The target is a PTS EIIB type-3 domain-containing protein from Bacillota, part of a family involved in bacterial sugar uptake. The site spans helices, neighboring loops and a little strand surface, and mixes hydrophobic side chains with charged ones.

Target sequence: MKILLVCYGGLSTSMLVNRMKTAVAESKNLRDKNIVIEAWGKEEYYEKLDDTRIIMLGPQVSMLQEEVKKVALDHGYDVPVVVIDKDHYGAMEAVPVLLAAFDAMKANKEQKGG

The starting design is a 72-residue minibinder with two helices: MSEEERRKRDELIFKLADEILDRYGEPLVAKLKIIVSKKTGKDVDGFSEEEETELYIYLLRKIYRIVKKLLN

All structures and outcomes here are computed rather than measured, with each mutation's effect inferred from a predicted complex. Every trial mutates the best binder so far, called the parent.

Q: What does I57->W do in the binder's second helix?

A: It ranks lower, so the parent stays. Isoleucine rests against target M1 and F102. Tryptophan also reaches target I35 and M105, but binder D10 loses contact with target V95, suggesting that the bulky ring shifts the fit elsewhere.

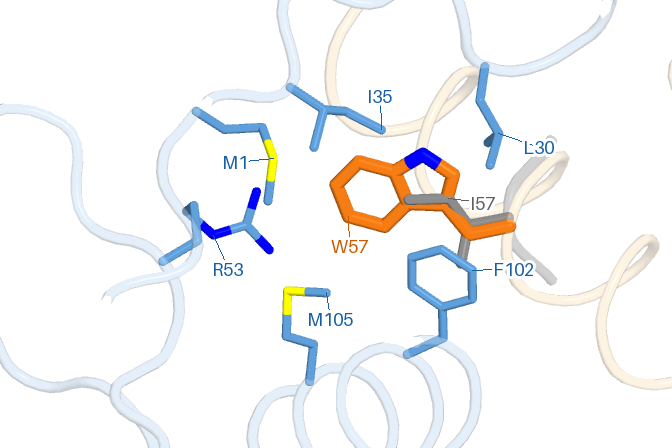
I57->W among target M1, I35, F102 and M105, with the old side chain gray, the new one orange and target residues blue. Throughout, dashed lines are the polar contacts of just the one model drawn; the text follows the consensus of the predictions, so the two can differ.

Q: How does P27->E fare in the first helix?

A: It is predicted to improve binding and gives a new parent. Neither residue keeps a contact with the target, though binder R61 now meets target K106. Proline cannot donate a backbone hydrogen bond, so replacing it may steady the helix.

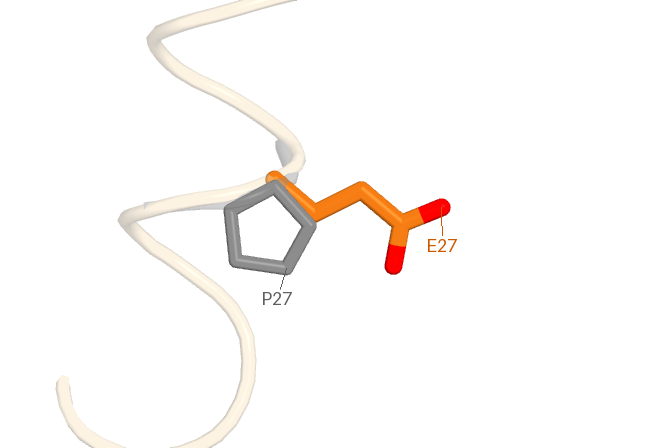
P27->E, with no target residue near enough to draw.

Q: What about D22->W + T53->W + K62->I?

A: The combination is computed to be strongly unfavorable. W22 still lies against target K28 but has no charge to offer it, W53 adds target L30 to its contact with K33, and position 62 stays off the interface. Binder E19 gains a salt bridge to K28, while binder D10, F14 and E54 lose target V95, A23 and R53, respectively. The large rings may displace the helices, but no single mutation can be blamed.

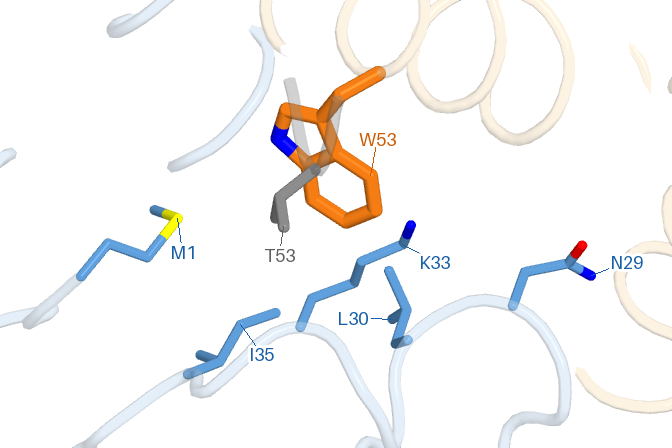
T53->W near target N29, L30 and K33.

Q: What happens with E3->Y + K39->T + K62->W?

A: The ranking is essentially unchanged, and the parent is retained. Y3 keeps the contact with target A91 and adds a hydrogen bond to target D87, while positions 39 and 62 remain unengaged. Binder F14 and R61 also pick up target L99, so extra contacts need not mean a better prediction.

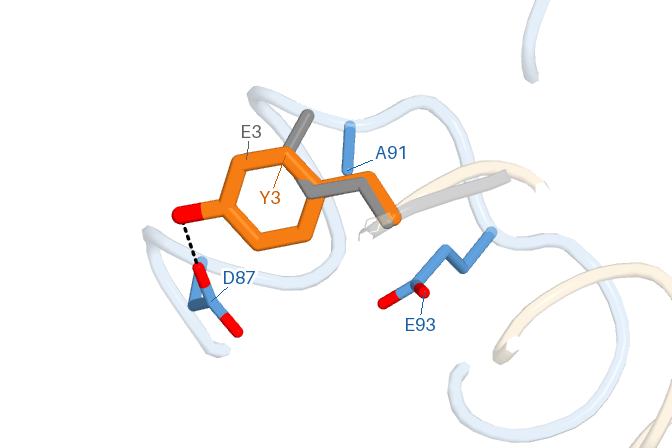
E3->Y beside target D87, A91 and E93.

Q: And D45->N, in the binder's loop?

A: It is computed to be neutral and is not kept. Neither aspartate nor asparagine engages the target, which probably explains why removing this charge matters little.

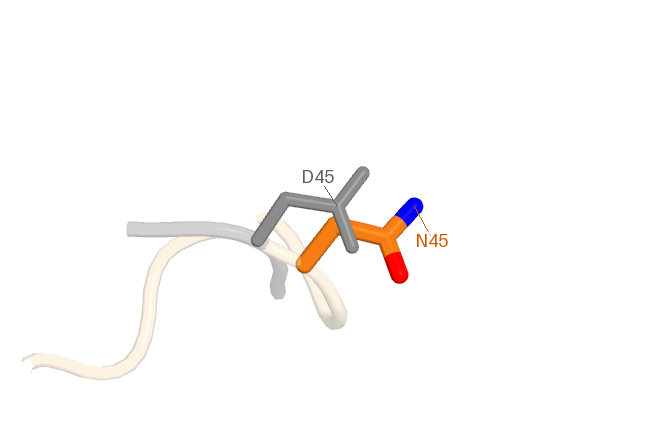
D45->N, with no target residue close by.

Q: What does D18->L do in the first helix?

A: It is predicted to destabilize the complex greatly. Aspartate hydrogen-bonds to target S27 and N29 and to the backbone of K28 and N29. Leucine merely leans against target E26 and S27. Binder L21 and D22 form new hydrogen bonds to this target loop, but these apparently cannot replace a compact carboxylate that accepts bonds from several directions.

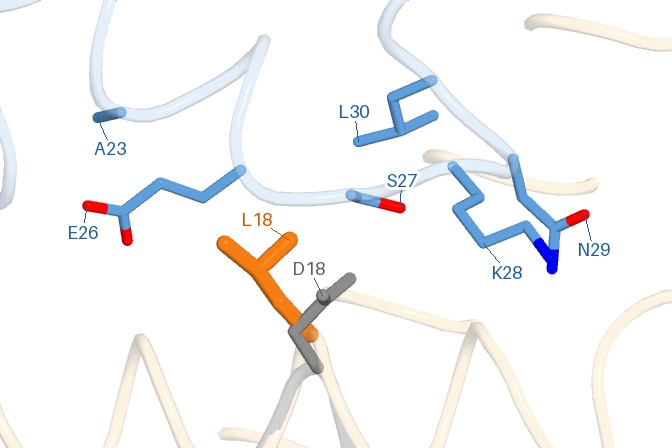
D18->L facing target E26, S27, K28 and N29.

Q: How does F14->Y + L21->H + K39->S turn out?

A: By the model, this design is far less likely to bind. In the parent, F14 sits against target A23 and V95, and L21 against target N29. The mutant cannot be placed reliably on the target, so it has no contacts to interpret. Making hydrophobic interface positions more polar is one possible cause.

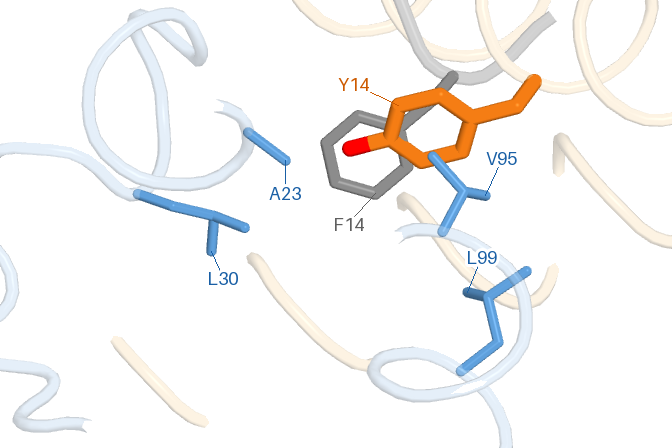
F14->Y with target A23, L30, V95 and L99.

Q: What comes of E54->D in the second helix?

A: It is computed to be favorable and is carried forward. Glutamate and aspartate both form salt bridges with target R53 and K109, so the contacts do not explain the gain. Perhaps the shorter side chain gives up less freedom when held between those positive charges.

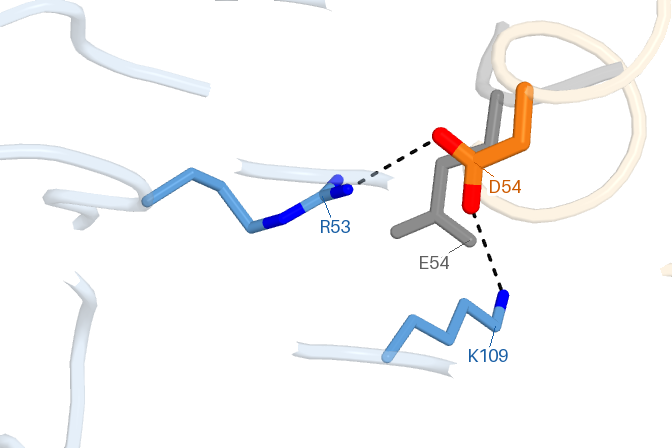
E54->D with target R53 and K109.

Q: What is the effect of E3->S + E26->K + Y56->W?

A: The design ranks higher and becomes the parent. E3 rested against target A91, whereas S3 only grazes A91 and E93. Position 26 stays clear of the target, and W56 meets target N29 and K33 just as tyrosine did. A broader ring may cover that loop better, but the credit belongs to the set.

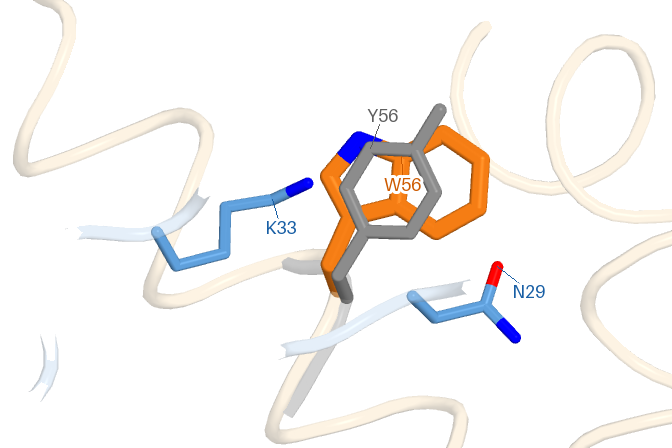
Y56->W against target N29 and K33.

Q: What does L21->H do on its own?

A: It is predicted to impair binding severely. Histidine keeps leucine's contact with target N29 and even adds a hydrogen bond to it. However, binder W56 loses N29, and binder R61 loses target K106. The polar ring seems to disturb the packing around the loop by more than its hydrogen bond repays.

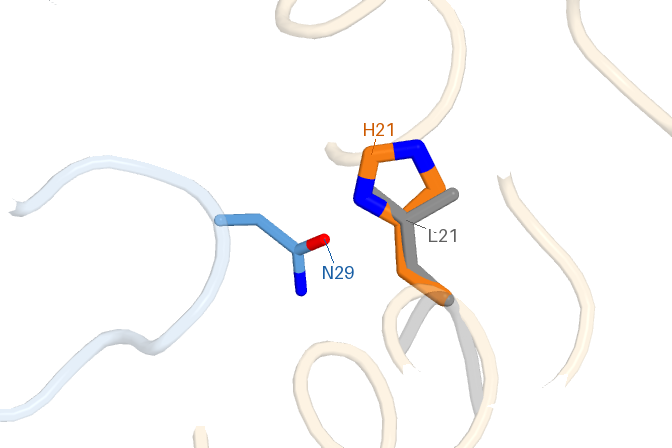
L21->H next to target N29.

Q: How about R61->P in the second helix?

A: This mutant ranks below the parent. Arginine lies along target F102, D103 and K106 and forms a salt bridge with D103, while proline touches target L99 and F102. Binder K62 also ends up near the like charge of K106. Proline may distort the helix, and it offers D103 no polar partner.

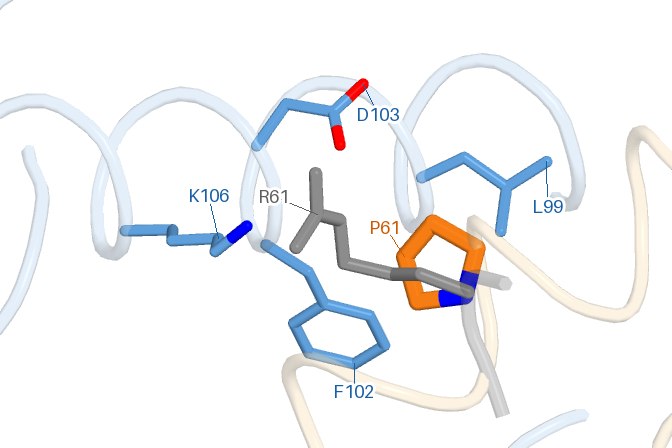
R61->P opposite target L99, F102, D103 and K106.

Q: What happens with R6->H, near the binder's N-terminus?

A: The model makes it less likely to bind. Arginine forms a salt bridge with target E93, which histidine hardly reaches. Being shorter and mostly uncharged, histidine is probably a poor stand-in.

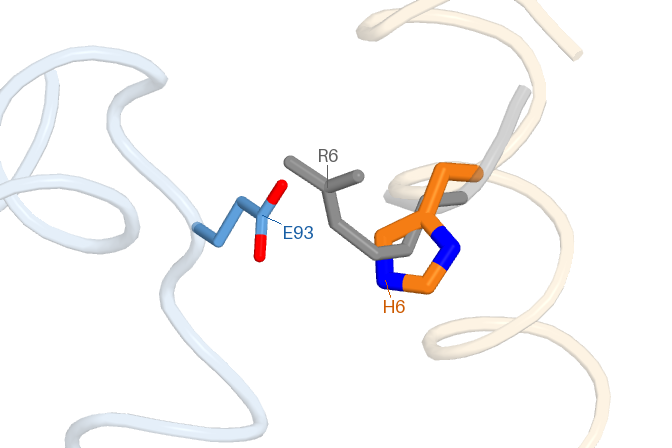
R6->H and target E93.

Q: And R6->E at the same position?

A: It is computed to be unfavorable. The salt bridge gives way to a negative charge close to target E93, presumably turning attraction into repulsion.

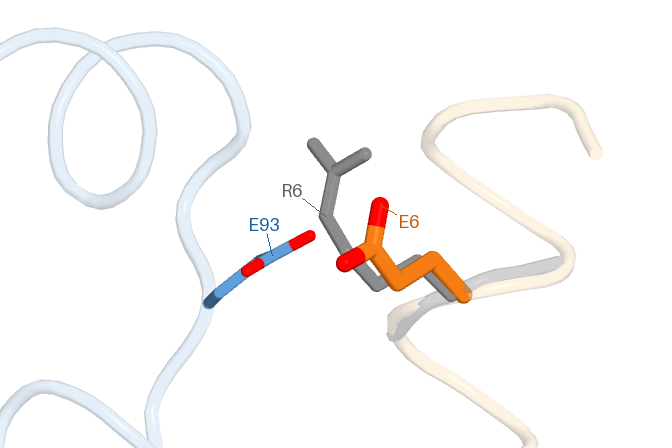
R6->E and target E93.

Q: How does D54->E + W56->Y + Y64->W fare?

A: It ranks far lower. E54 keeps the salt bridge to target R53 but loses the one to K109. Y56 still meets target N29 and K33, and W64 covers target V95 and L99 as tyrosine did. Binder D22 also loses its salt bridge to target K28. This trial reverses two accepted mutations while enlarging position 64, and those effects cannot be separated.

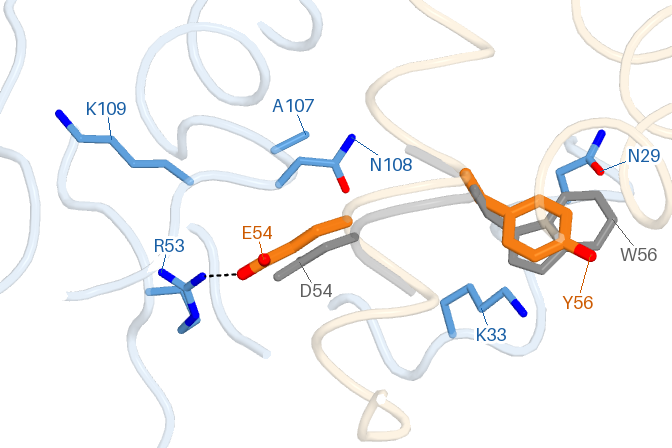
D54->E + W56->Y with target N29, K33, R53 and K109.

Q: What does I57->T do?

A: It is predicted to destabilize the complex. Isoleucine spans target M1 and F102, but threonine reaches only F102. Binder T53 picks up M1, while binder R61 slips away from target F102 and K106. Since tryptophan also ranks lower here, this patch appears to prefer a medium-sized hydrophobic side chain.

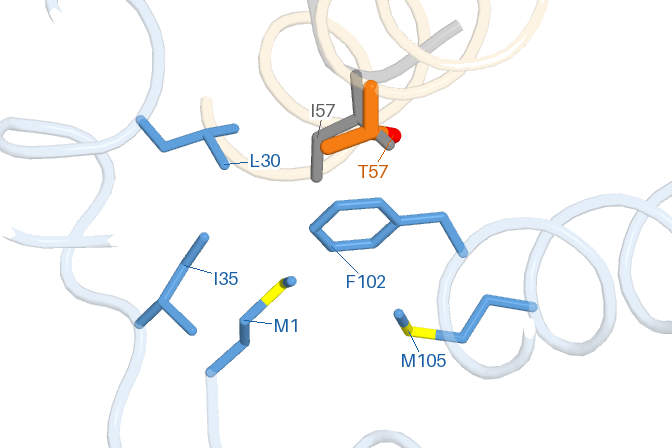
I57->T among target M1, L30, I35, F102 and M105.

Q: What comes of L21->V + D22->Y + T53->W?

A: Predicted binding is much impaired. V21 still touches target N29, Y22 stays against target K28 without the salt bridge, and W53 spreads from target K33 onto M1 and F102. Meanwhile, binder D10, D54 and W56 lose target V95, R53 and N29, respectively. Both trials with aromatics at 22 and 53 fall sharply, although neither isolates the cause.

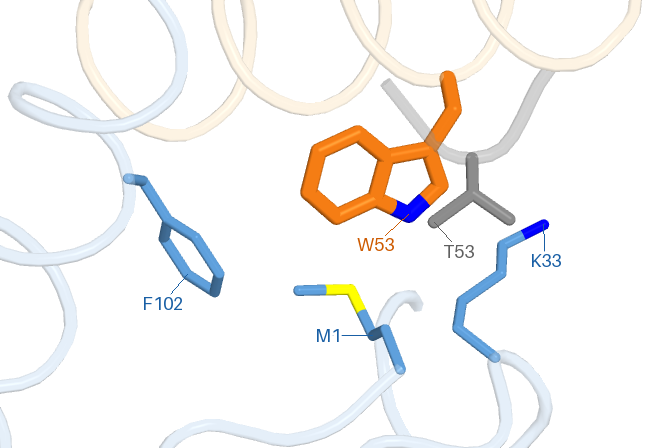
T53->W beside target M1, K33 and F102.

Q: What about E19->K in the first helix?

A: It ranks level with the parent, which stays. Neither side chain holds a lasting contact with the target, so the position seems to tolerate even a charge reversal.

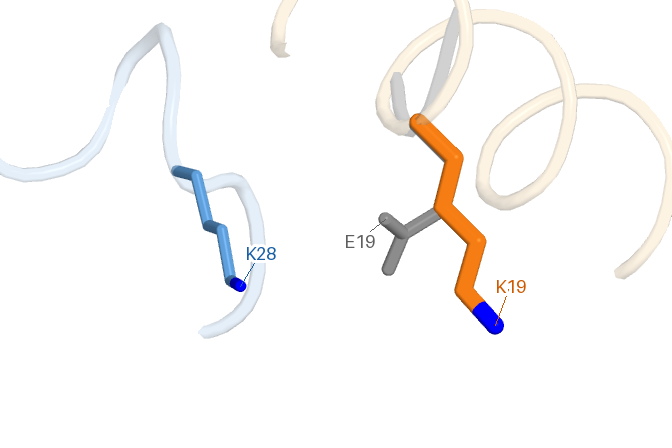
E19->K with target K28 nearby.

Q: What is the effect of R61->N?

A: Predicted binding is about the same, and arginine is retained. Asparagine trades the salt bridge with target D103, and the packing along F102, D103 and K106, for a hydrogen bond to D103. Arginine's contacts therefore look replaceable, and proline's cost more likely came from helix strain or from leaving D103 without a partner at this position.

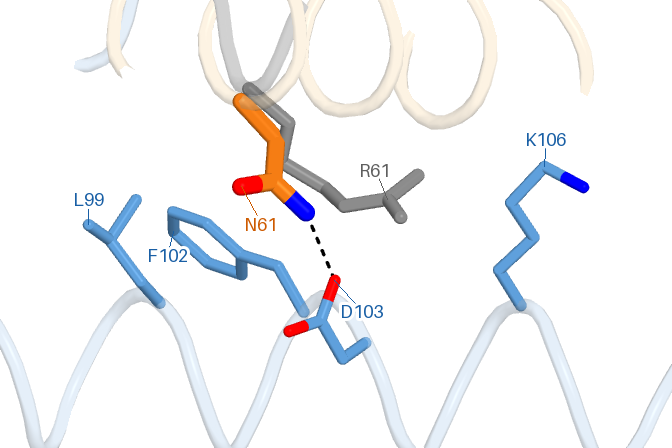
R61->N opposite target L99, F102, D103 and K106.

Q: How does R6->A turn out?

A: It ranks lower. Alanine loses the salt bridge to target E93 and makes no regular contact in its place. Histidine, glutamate and alanine all fall short here, which points to the missing ion pair as their shared cost.

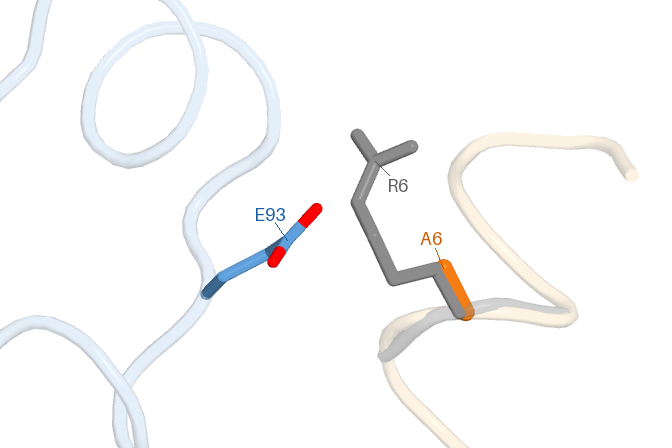
R6->A and target E93.

The best design comes from the ninth trial and carries E3->S + E26->K + P27->E + E54->D + Y56->W. It ranks far above the starting design, and its interface is predicted with confidence.

Final sequence: MSSEERRKRDELIFKLADEILDRYGKELVAKLKIIVSKKTGKDVDGFSEEEETDLWIYLLRKIYRIVKKLLN

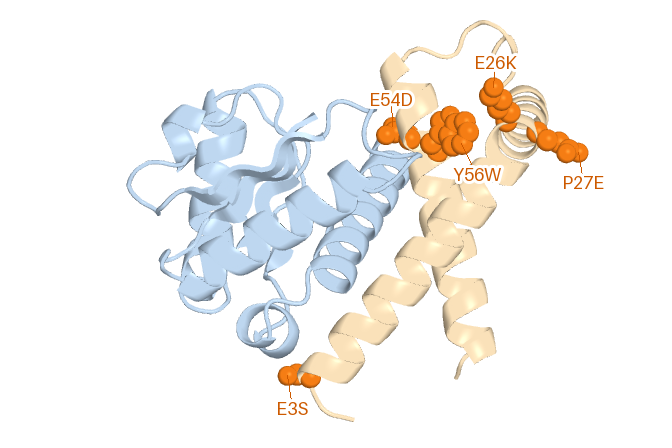
The final complex, with the target pale blue, the binder pale orange and side chains that differ from the start as orange spheres.

On the binder's first helix, the predictions favor aspartate at 18 to hydrogen-bond with the target's S27 to N29 loop, leucine at 21 against target N29, and a long positive side chain at 6 for target E93. The best design also keeps F14 against target A23 and V95, and D22 paired with target K28, though neither is tested alone.

On the second helix, they favor a medium hydrophobic residue at 57 for target M1 and F102, and aspartate over glutamate at 54 for target R53 and K109. Position 61 accepts arginine or asparagine as a polar partner for target D103. Binder W56 covers target N29 and K33, and Y64 covers target V95 and L99, but their separate contributions are unknown.

The predictions argue against proline within the helices, a hydrophobic replacement for D18, histidine at 21, and combinations that put bulky aromatics at 22 and 53. At this site, a larger side chain that gains contacts locally often costs others elsewhere.